# Mutating a minibinder against a Flavobacterium Knr4/Smi1-like protein

The target is a Knr4/Smi1-like domain-containing protein from Flavobacterium.

Target sequence: MRKLTLSDRFLPHQFIRIENEIGIKIPHTIRDFISEYADLSVKENKFINNDGKLFEISQFITYRMMYDFIKEFKEEGLGKKLPFAIDNGGWVFCISFDEESMDKILLYEMEMEWKAKNDTFEFVANNFEDFINGLQEKTI

Starting binder sequence: MTADELERFYLMRKRNHAYRVASFISRYRRGEFQGDMAAELEGLIDSALALREMRRELQERRRRQ

Predicted complex (target, then binder):
Amino acid sequence: MRKLTLSDRFLPHQFIRIENEIGIKIPHTIRDFISEYADLSVKENKFINNDGKLFEISQFITYRMMYDFIKEFKEEGLGKKLPFAIDNGGWVFCISFDEESMDKILLYEMEMEWKAKNDTFEFVANNFEDFINGLQEKTI
Amino acid sequence: MTADELERFYLMRKRNHAYRVASFISRYRRGEFQGDMAAELEGLIDSALALREMRRELQERRRRQ
């Protein structure tokens, strides 16, 4: 059988491009996870924080989505954030590489109301491992 | 907000909307859709209507320039 190329796959040089664009170094374990789950949904799509607030993943993103979000974050001066997933409303889960929020998982809230523009990152979890390990299929 | 700022805001939300639509379709096709599909579709419709309003406002501001 002929060899075919998978769409939306993360290639090694694509991660290097992302790292250079933001000025970060992505840990290998995080990079491997992002590559494996790119463009997929998971049954364990719910995260409940310590305050009881529910966050839901729609899907993990592709390289194309990640690059586009990073470009937009740079243009808007939103710091060093690595996007990795979106929720059902299109809000963006990110890993922070900024000093004041290093390692934290934040949700970038892309509000549609343009008259009251609000540049909001909401805290979700202390780090990527805690976020992923805390994902659950049901809220009860 | 200036016309240029509104245009950047609009383009960001429009691209994000396209990703939301793609995700919705992909999950449906794969049988991976969880939760209330009708409610999510209504959210996509609301998003599209908001984008339409932003485009109308941007067109008005460009016409006045």

All structures and binding outcomes described here are computed, and none has been measured.

1. The first variant carries F9L and R27Q, and scores far below the starting design, which remains the incumbent. Originally, Phe9 in the binder's first helix rests against target Met112 and Trp114, while Arg27, farther along that helix, contacts target Ser41 and hydrogen-bonds to Ser58. The variant has no reliable bound structure. Smaller side chains may loosen both ends of the helix, but their effects cannot be separated.

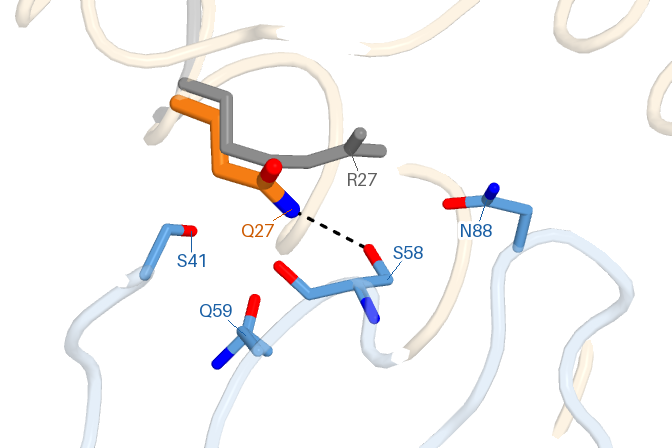
R27Q near target Ser41, Ser58 and Gln59, with the old side chain gray, the new one orange and target residues blue. Throughout, dashed lines are the polar contacts of just the one model drawn; only those that persist from model to model count as bonds in the text.

2. Together, Y19R and R20K are predicted to impair binding severely. Midway along the first helix, binder Tyr19 lies against target Met65 and Phe69 and hydrogen-bonds to Asp68, while binder Arg20 bonds to the backbone of target Asn88. The model cannot place the variant with confidence. Lysine keeps arginine's charge but lacks its flat, hydrogen-bonding guanidinium group, which may matter alongside the loss of the tyrosine ring.

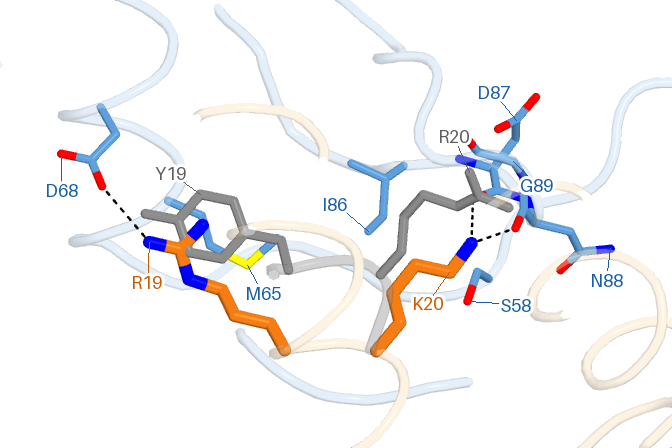
Y19R and R20K beside target Met65, Asp68, Ile86 and Asn88.

3. With Y19Q and M37R, the binder is much less likely to bind, by the model. Glutamine removes the ring that meets target Met65 and Phe69, whereas Met37, in the binder's second helix, has no lasting target contact to lose. No dependable complex emerges, so either mutation could be responsible.

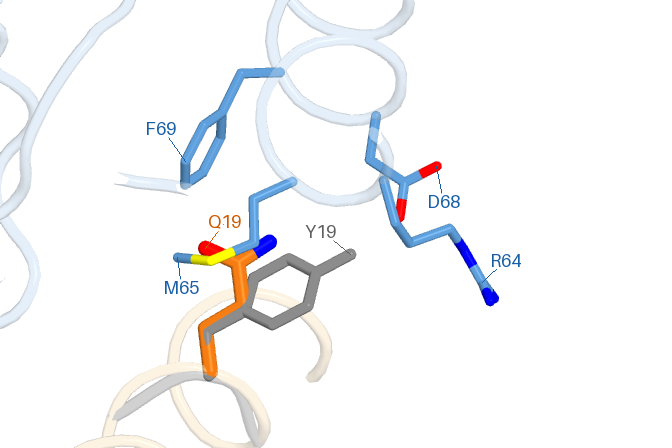
Y19Q superimposed on the earlier design's pose, near target Arg64, Met65, Asp68 and Phe69.

4. The pair N16F and M37R greatly underperforms the incumbent in silico. Asn16, in the binder's first helix, hydrogen-bonds to the backbone of target Gly90 and touches Met110. A phenylalanine side chain cannot make that bond, but the variant's placement is too uncertain to show which mutation does the harm.

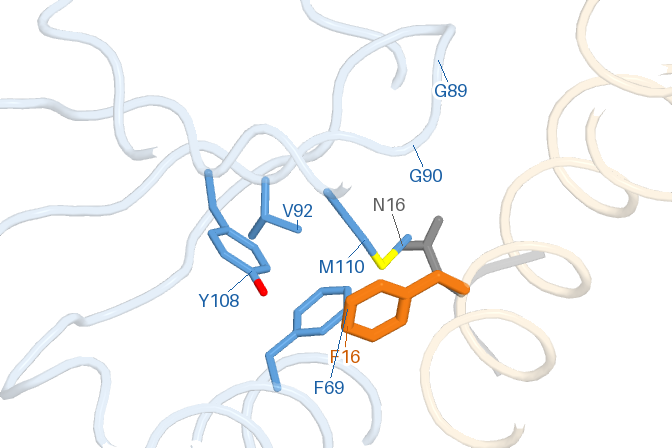
N16F among target Phe69, Gly90, Tyr108 and Met110.

5. Combining M12R with N16F improves the modelled interface. Binder Met12 lay against target Glu72, Glu76 and Met110; Arg12 stays beside those glutamates and forms salt bridges with Glu75 and Glu76. Binder Phe16 trades the backbone hydrogen bond for a largely hydrophobic pocket of target Met65, Phe69, Ile86, Gly90 and Met110. Nearby, binder Arg13 replaces Arg15 as the salt-bridge partner of target Glu72. Both new side chains appear to suit their surroundings, although variant 4 shows that Phe16 does not guarantee a gain. This variant becomes the incumbent.

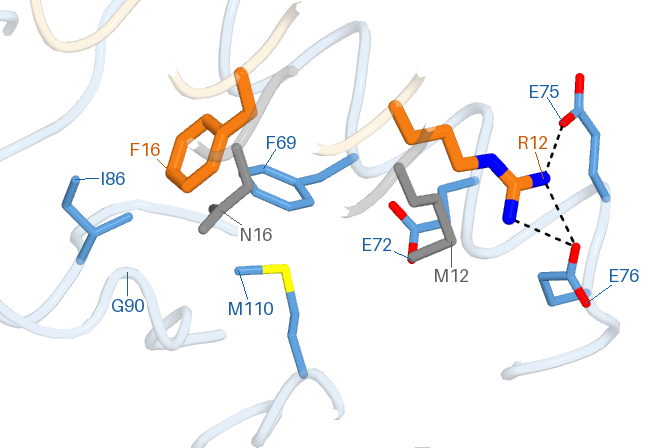
M12R and N16F with target Phe69, Glu72, Glu75, Glu76, Ile86 and Met110.

6. A variant with F9V and R20N scores far below the new incumbent. Binder Phe9 had contacted target Trp114, and binder Arg20 had reached target Ile86 and the Asn88 backbone. The shorter replacements may fail to span those distances, though there is no trustworthy pose to confirm it.

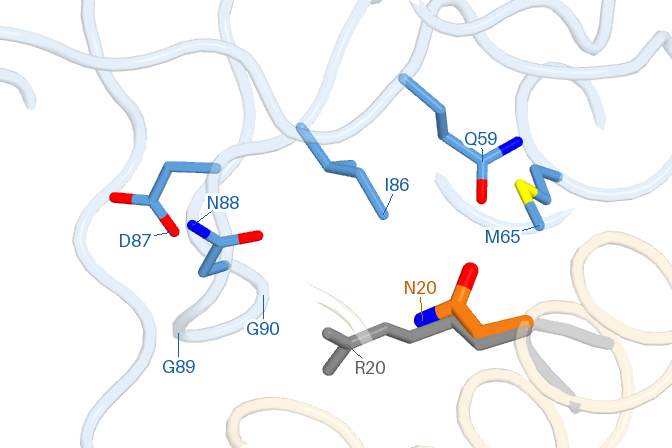
R20N overlaid on the earlier design's pose, beside target Ile86, Asn88 and Gly89.

7. R20T with E57R makes binding much less likely, by the model, and leaves the binder's position unresolved. Threonine is probably too short to bond to the backbone of target Asn88 as Arg20 does, and its branching is less suited to a helix. The second mutation reverses the charge of a second-helix residue lying against target Trp114, and may also contribute.

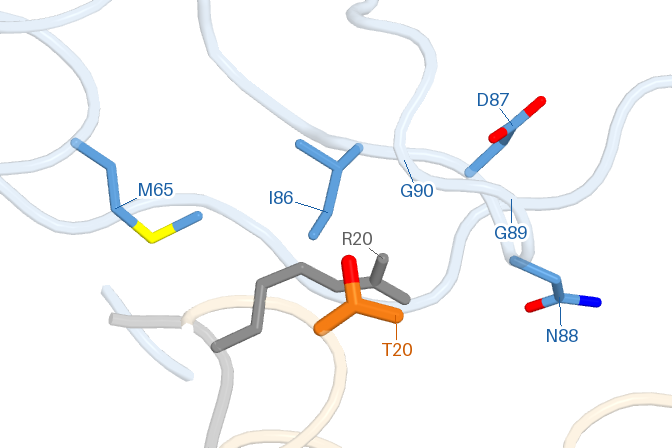
R20T near target Met65, Ile86 and Asn88.

8. The modelled interface deteriorates sharply with R20S and R30H, and no convincing bound arrangement remains. Serine lacks the reach of binder Arg20, while mostly neutral histidine is a poor substitute in the salt bridge from binder Arg30 to target Asp39. The repeated losses suggest that Arg20 matters, although each of its replacements comes with another mutation.

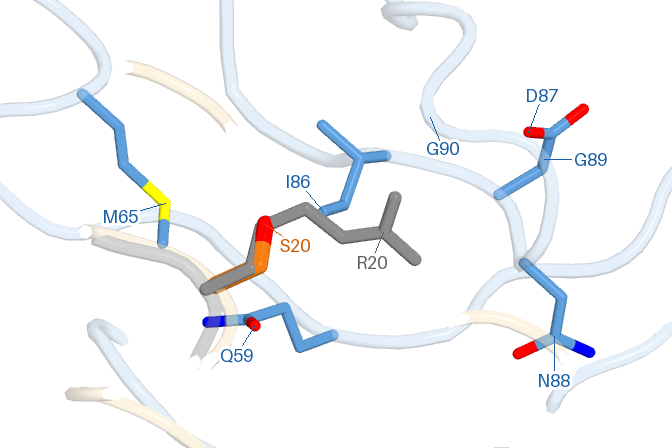
R20S laid onto the earlier design's pose, with target Gln59, Ile86 and Asn88.

9. G43L and R61Q, both in the second helix, are predicted to impair binding greatly. Binder Gly43 only grazes target Asn88, as binder Arg61 does target Trp114. Such light contacts do not explain the result, and the variant cannot be reliably positioned. Leucine might crowd a space that glycine leaves open.

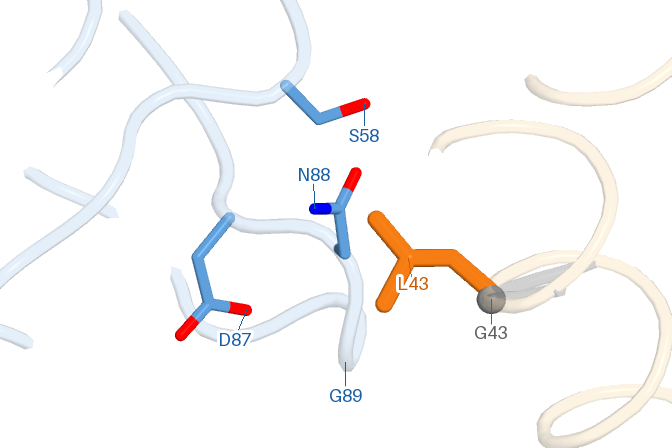
G43L superimposed on the earlier design's pose, near target Ser58, Asp87 and Asn88.

10. Applied to the present incumbent, Y19Q and M37R are predicted to improve binding. In this background, binder Tyr19 contacts target Arg64 and Met65 but no longer bonds to Asp68. Gln19 keeps those contacts and restores the hydrogen bond, a plausible source of the gain, since binder position 37 has no persistent partner before or after. The same pair fared badly in variant 3; perhaps Phe16, now covering target Phe69, makes the tyrosine ring dispensable. Both mutations are carried forward.

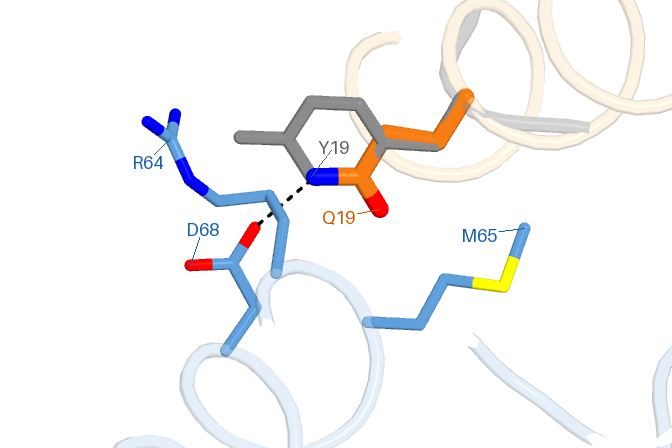
Y19Q beside target Arg64, Met65 and Asp68.

11. The triple variant F16W, A39H and E53I underperforms in silico by a wide margin. Binder Trp16 reaches target Val92 and Tyr108 and bonds to the Gly90 backbone, but gives up phenylalanine's contacts with Met65 and Ile86. Salt bridges from binder Arg12 to target Glu75 and binder Arg15 to target Asp68 disappear, although Arg12 gains one with target Glu72. The larger ring may shift the helix. Second-helix positions 39 and 53 also lose faint contacts with target Asn88 and Trp114, respectively.

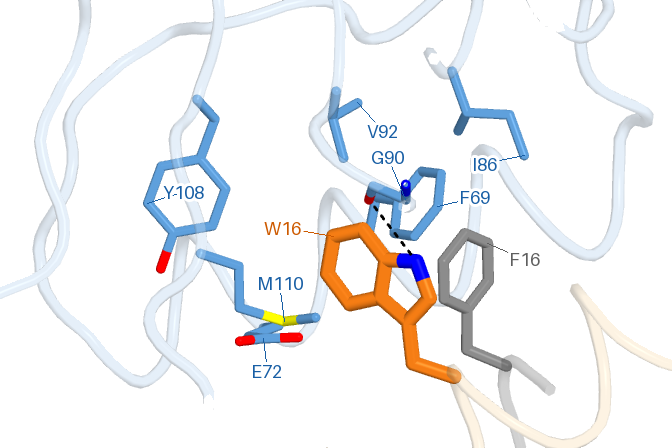
F16W among target Phe69, Ile86, Gly90, Val92, Tyr108 and Met110.

12. With R12H, S23N and R27L, the design scores far below the incumbent and has no well-defined pose. Histidine is unlikely to maintain the salt bridges from binder Arg12 to target Glu75 and Glu76. Farther along the first helix, Ser23 had hydrogen-bonded to target Asp39 and Gln59, and Arg27 to target Ser41 and Gln59. Asparagine changes the geometry and leucine offers no polar group, so separate polar patches may suffer at once.

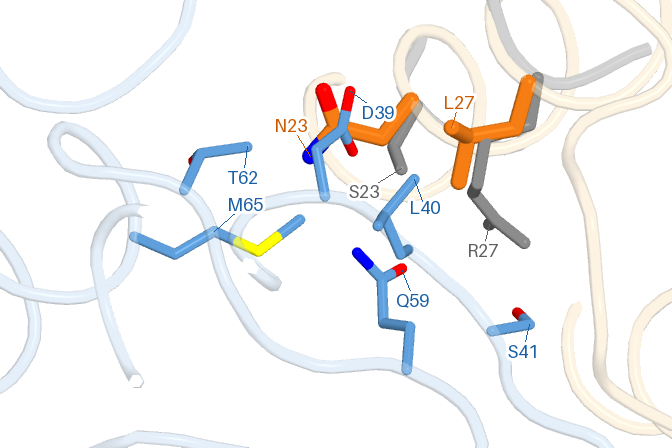
S23N and R27L overlaid on the earlier design's pose, near target Asp39, Leu40, Ser41 and Gln59.

13. R8L and E40R leave the design much less likely to bind, by the model. In the first helix, Leu8 merely brushes target Glu76, with which Arg8 formed a salt bridge. In the second, Arg40 hydrogen-bonds to target Ser41, Ser58 and Gln59, which Glu40 scarcely reached, but binder Arg30 loses its salt bridge to target Asp39. The added hydrogen bonds apparently do not compensate for the lost charge pairs.

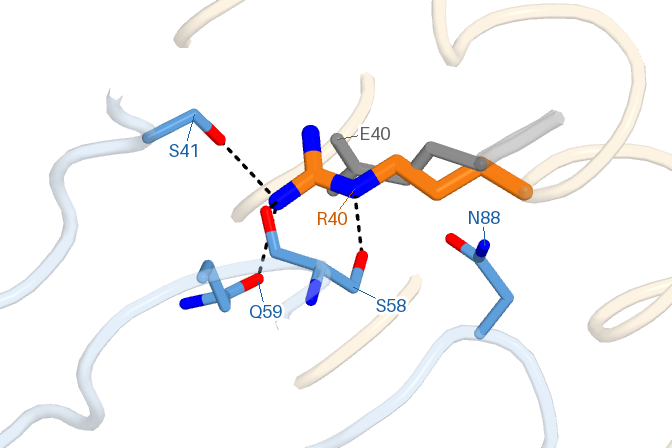
E40R with target Ser41, Ser58, Gln59 and Asn88.

14. F16G and M54L cause a large deterioration of the modelled interface. Glycine removes the ring seated among target Met65, Phe69, Ile86 and Met110, and it tends to destabilize helices. That seems more disruptive than replacing binder Met54, which lies against target Trp114, with another hydrophobic residue, but no credible complex is available to distinguish the effects.

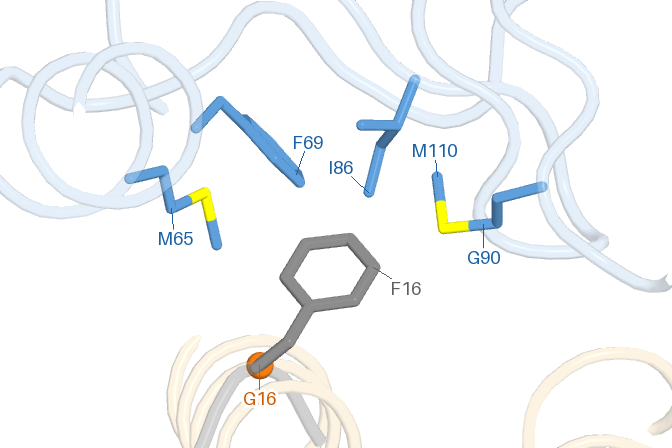
F16G amid target Met65, Phe69, Ile86, Gly90 and Met110.

15. Pairing F9A with F16W is predicted to impair binding strongly, and the model settles on no binding mode. Binder Phe9 makes only a glancing contact with target Glu111 in the incumbent, whereas binder Phe16 occupies the hydrophobic pocket. Together with variant 11, this suggests that tryptophan fits less well than phenylalanine, though neither variant tests it alone.

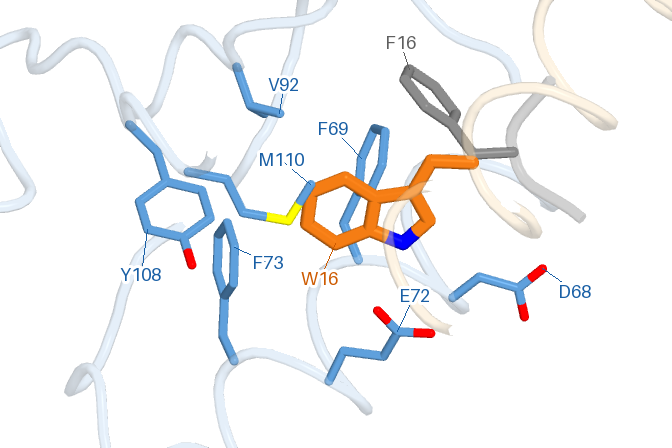
F16W near target Phe69, Phe73, Val92, Tyr108 and Met110.

16. A variant bearing H17F, E32P and A50F outperforms the incumbent in silico. In the second helix, Ala50 only skimmed target Met112 and Trp114; Phe50 rests against target Lys115, whose long hydrocarbon stem can accommodate a ring. Binder position 17 has no sustained target contact either way, and Pro32, in the connecting loop, gives up marginal contacts with target Arg9 and Leu40. These two mutations might act through the binder's own fold, but none of the three is isolated. All are carried forward.

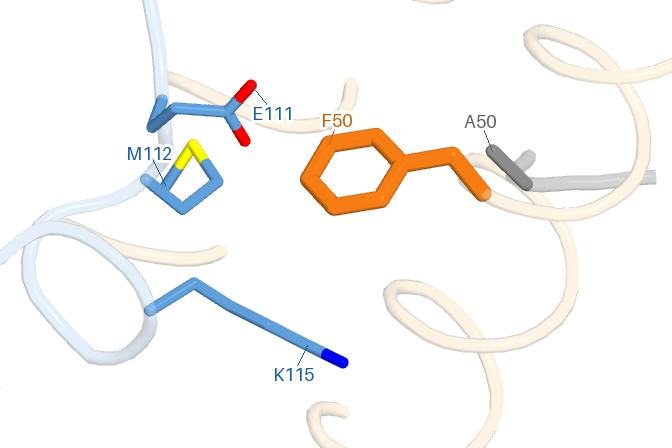
A50F beside target Glu111, Met112 and Lys115.

17. The combination R27G, F33L and E40D scores below the incumbent. Binder Gly27 loses arginine's contacts with target Asp39 and Leu40 and its hydrogen bonds to Ser41 and Gln59, and binder Arg30 releases the backbone of target Asp39. In the binder's loop, Leu33 loses a light contact with target Ser41. Binder Asp40 retains a bond to target Ser58 and adds one to Asn88, seemingly too little to offset the losses.

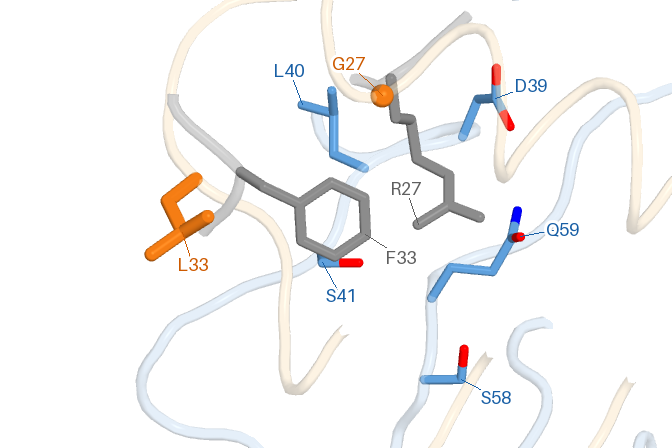
R27G and F33L with target Asp39, Leu40, Ser41 and Gln59.

18. R8P and R27V make binding far less likely, by the model. They remove the arginine that pairs with target Glu76 and the one that bonds to target Ser41 and Gln59. Proline may also distort the first helix, though the predicted complex is too uncertain to show this.

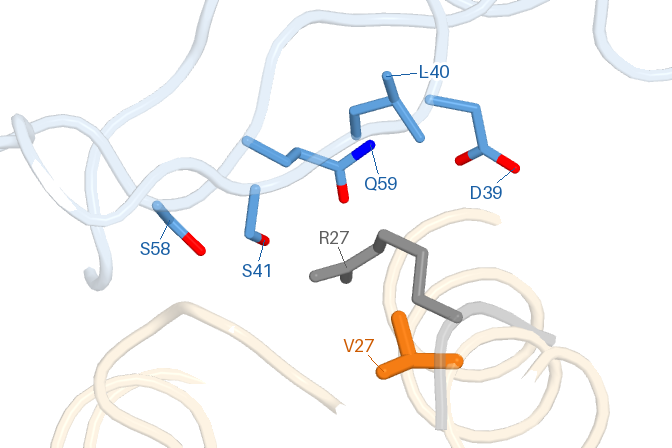
R27V laid onto the earlier design's pose, near target Asp39, Leu40, Ser41 and Gln59.

The best design overall is variant 16, which scores far above the start and carries M12R, N16F, H17F, Y19Q, E32P, M37R and A50F.

Final binder sequence: MTADELERFYLRRKRFFAQRVASFISRYRRGPFQGDRAAELEGLIDSALFLREMRRELQERRRRQ

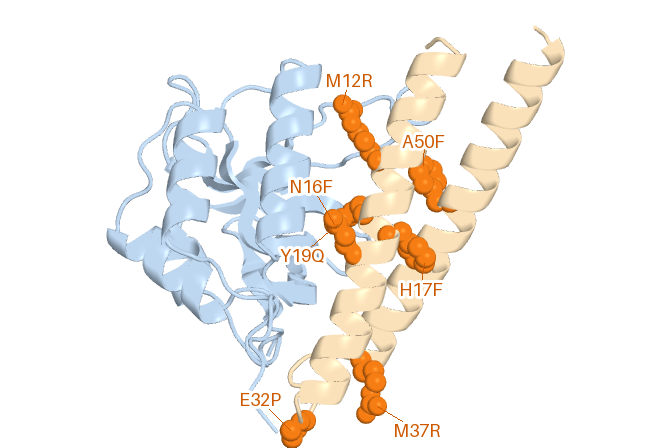
The final complex, with the target pale blue, the binder pale orange and side chains that differ from the start as orange spheres.

The predictions favor a binder whose first helix carries most of the interface. Arginines at positions 8, 12, 13 and 15 meet the acidic target surface of Asp68, Glu72, Glu75 and Glu76. Phenylalanine at 16 fills the pocket lined by target Met65, Phe69, Ile86 and Met110. With Arg12 and Phe16 in place, glutamine at 19 supplies a hydrogen bond to target Asp68. Binder Arg20 reaches the backbone of target Asn88, while binder Ser23, Arg27 and Arg30 engage the polar patch of target Asp39, Ser41 and Gln59.

The second helix adds support, with binder Phe50 and Glu53 at target Lys115, binder Met54 and Glu57 at target Trp114, and binder Glu40 at target Ser58. Because every variant combines mutations, these preferences remain inferences. The predictions argue against glycine or tryptophan at 16, arginine at 40, and shorter or uncharged replacements for the interface arginines, most consistently at positions 8, 20 and 27.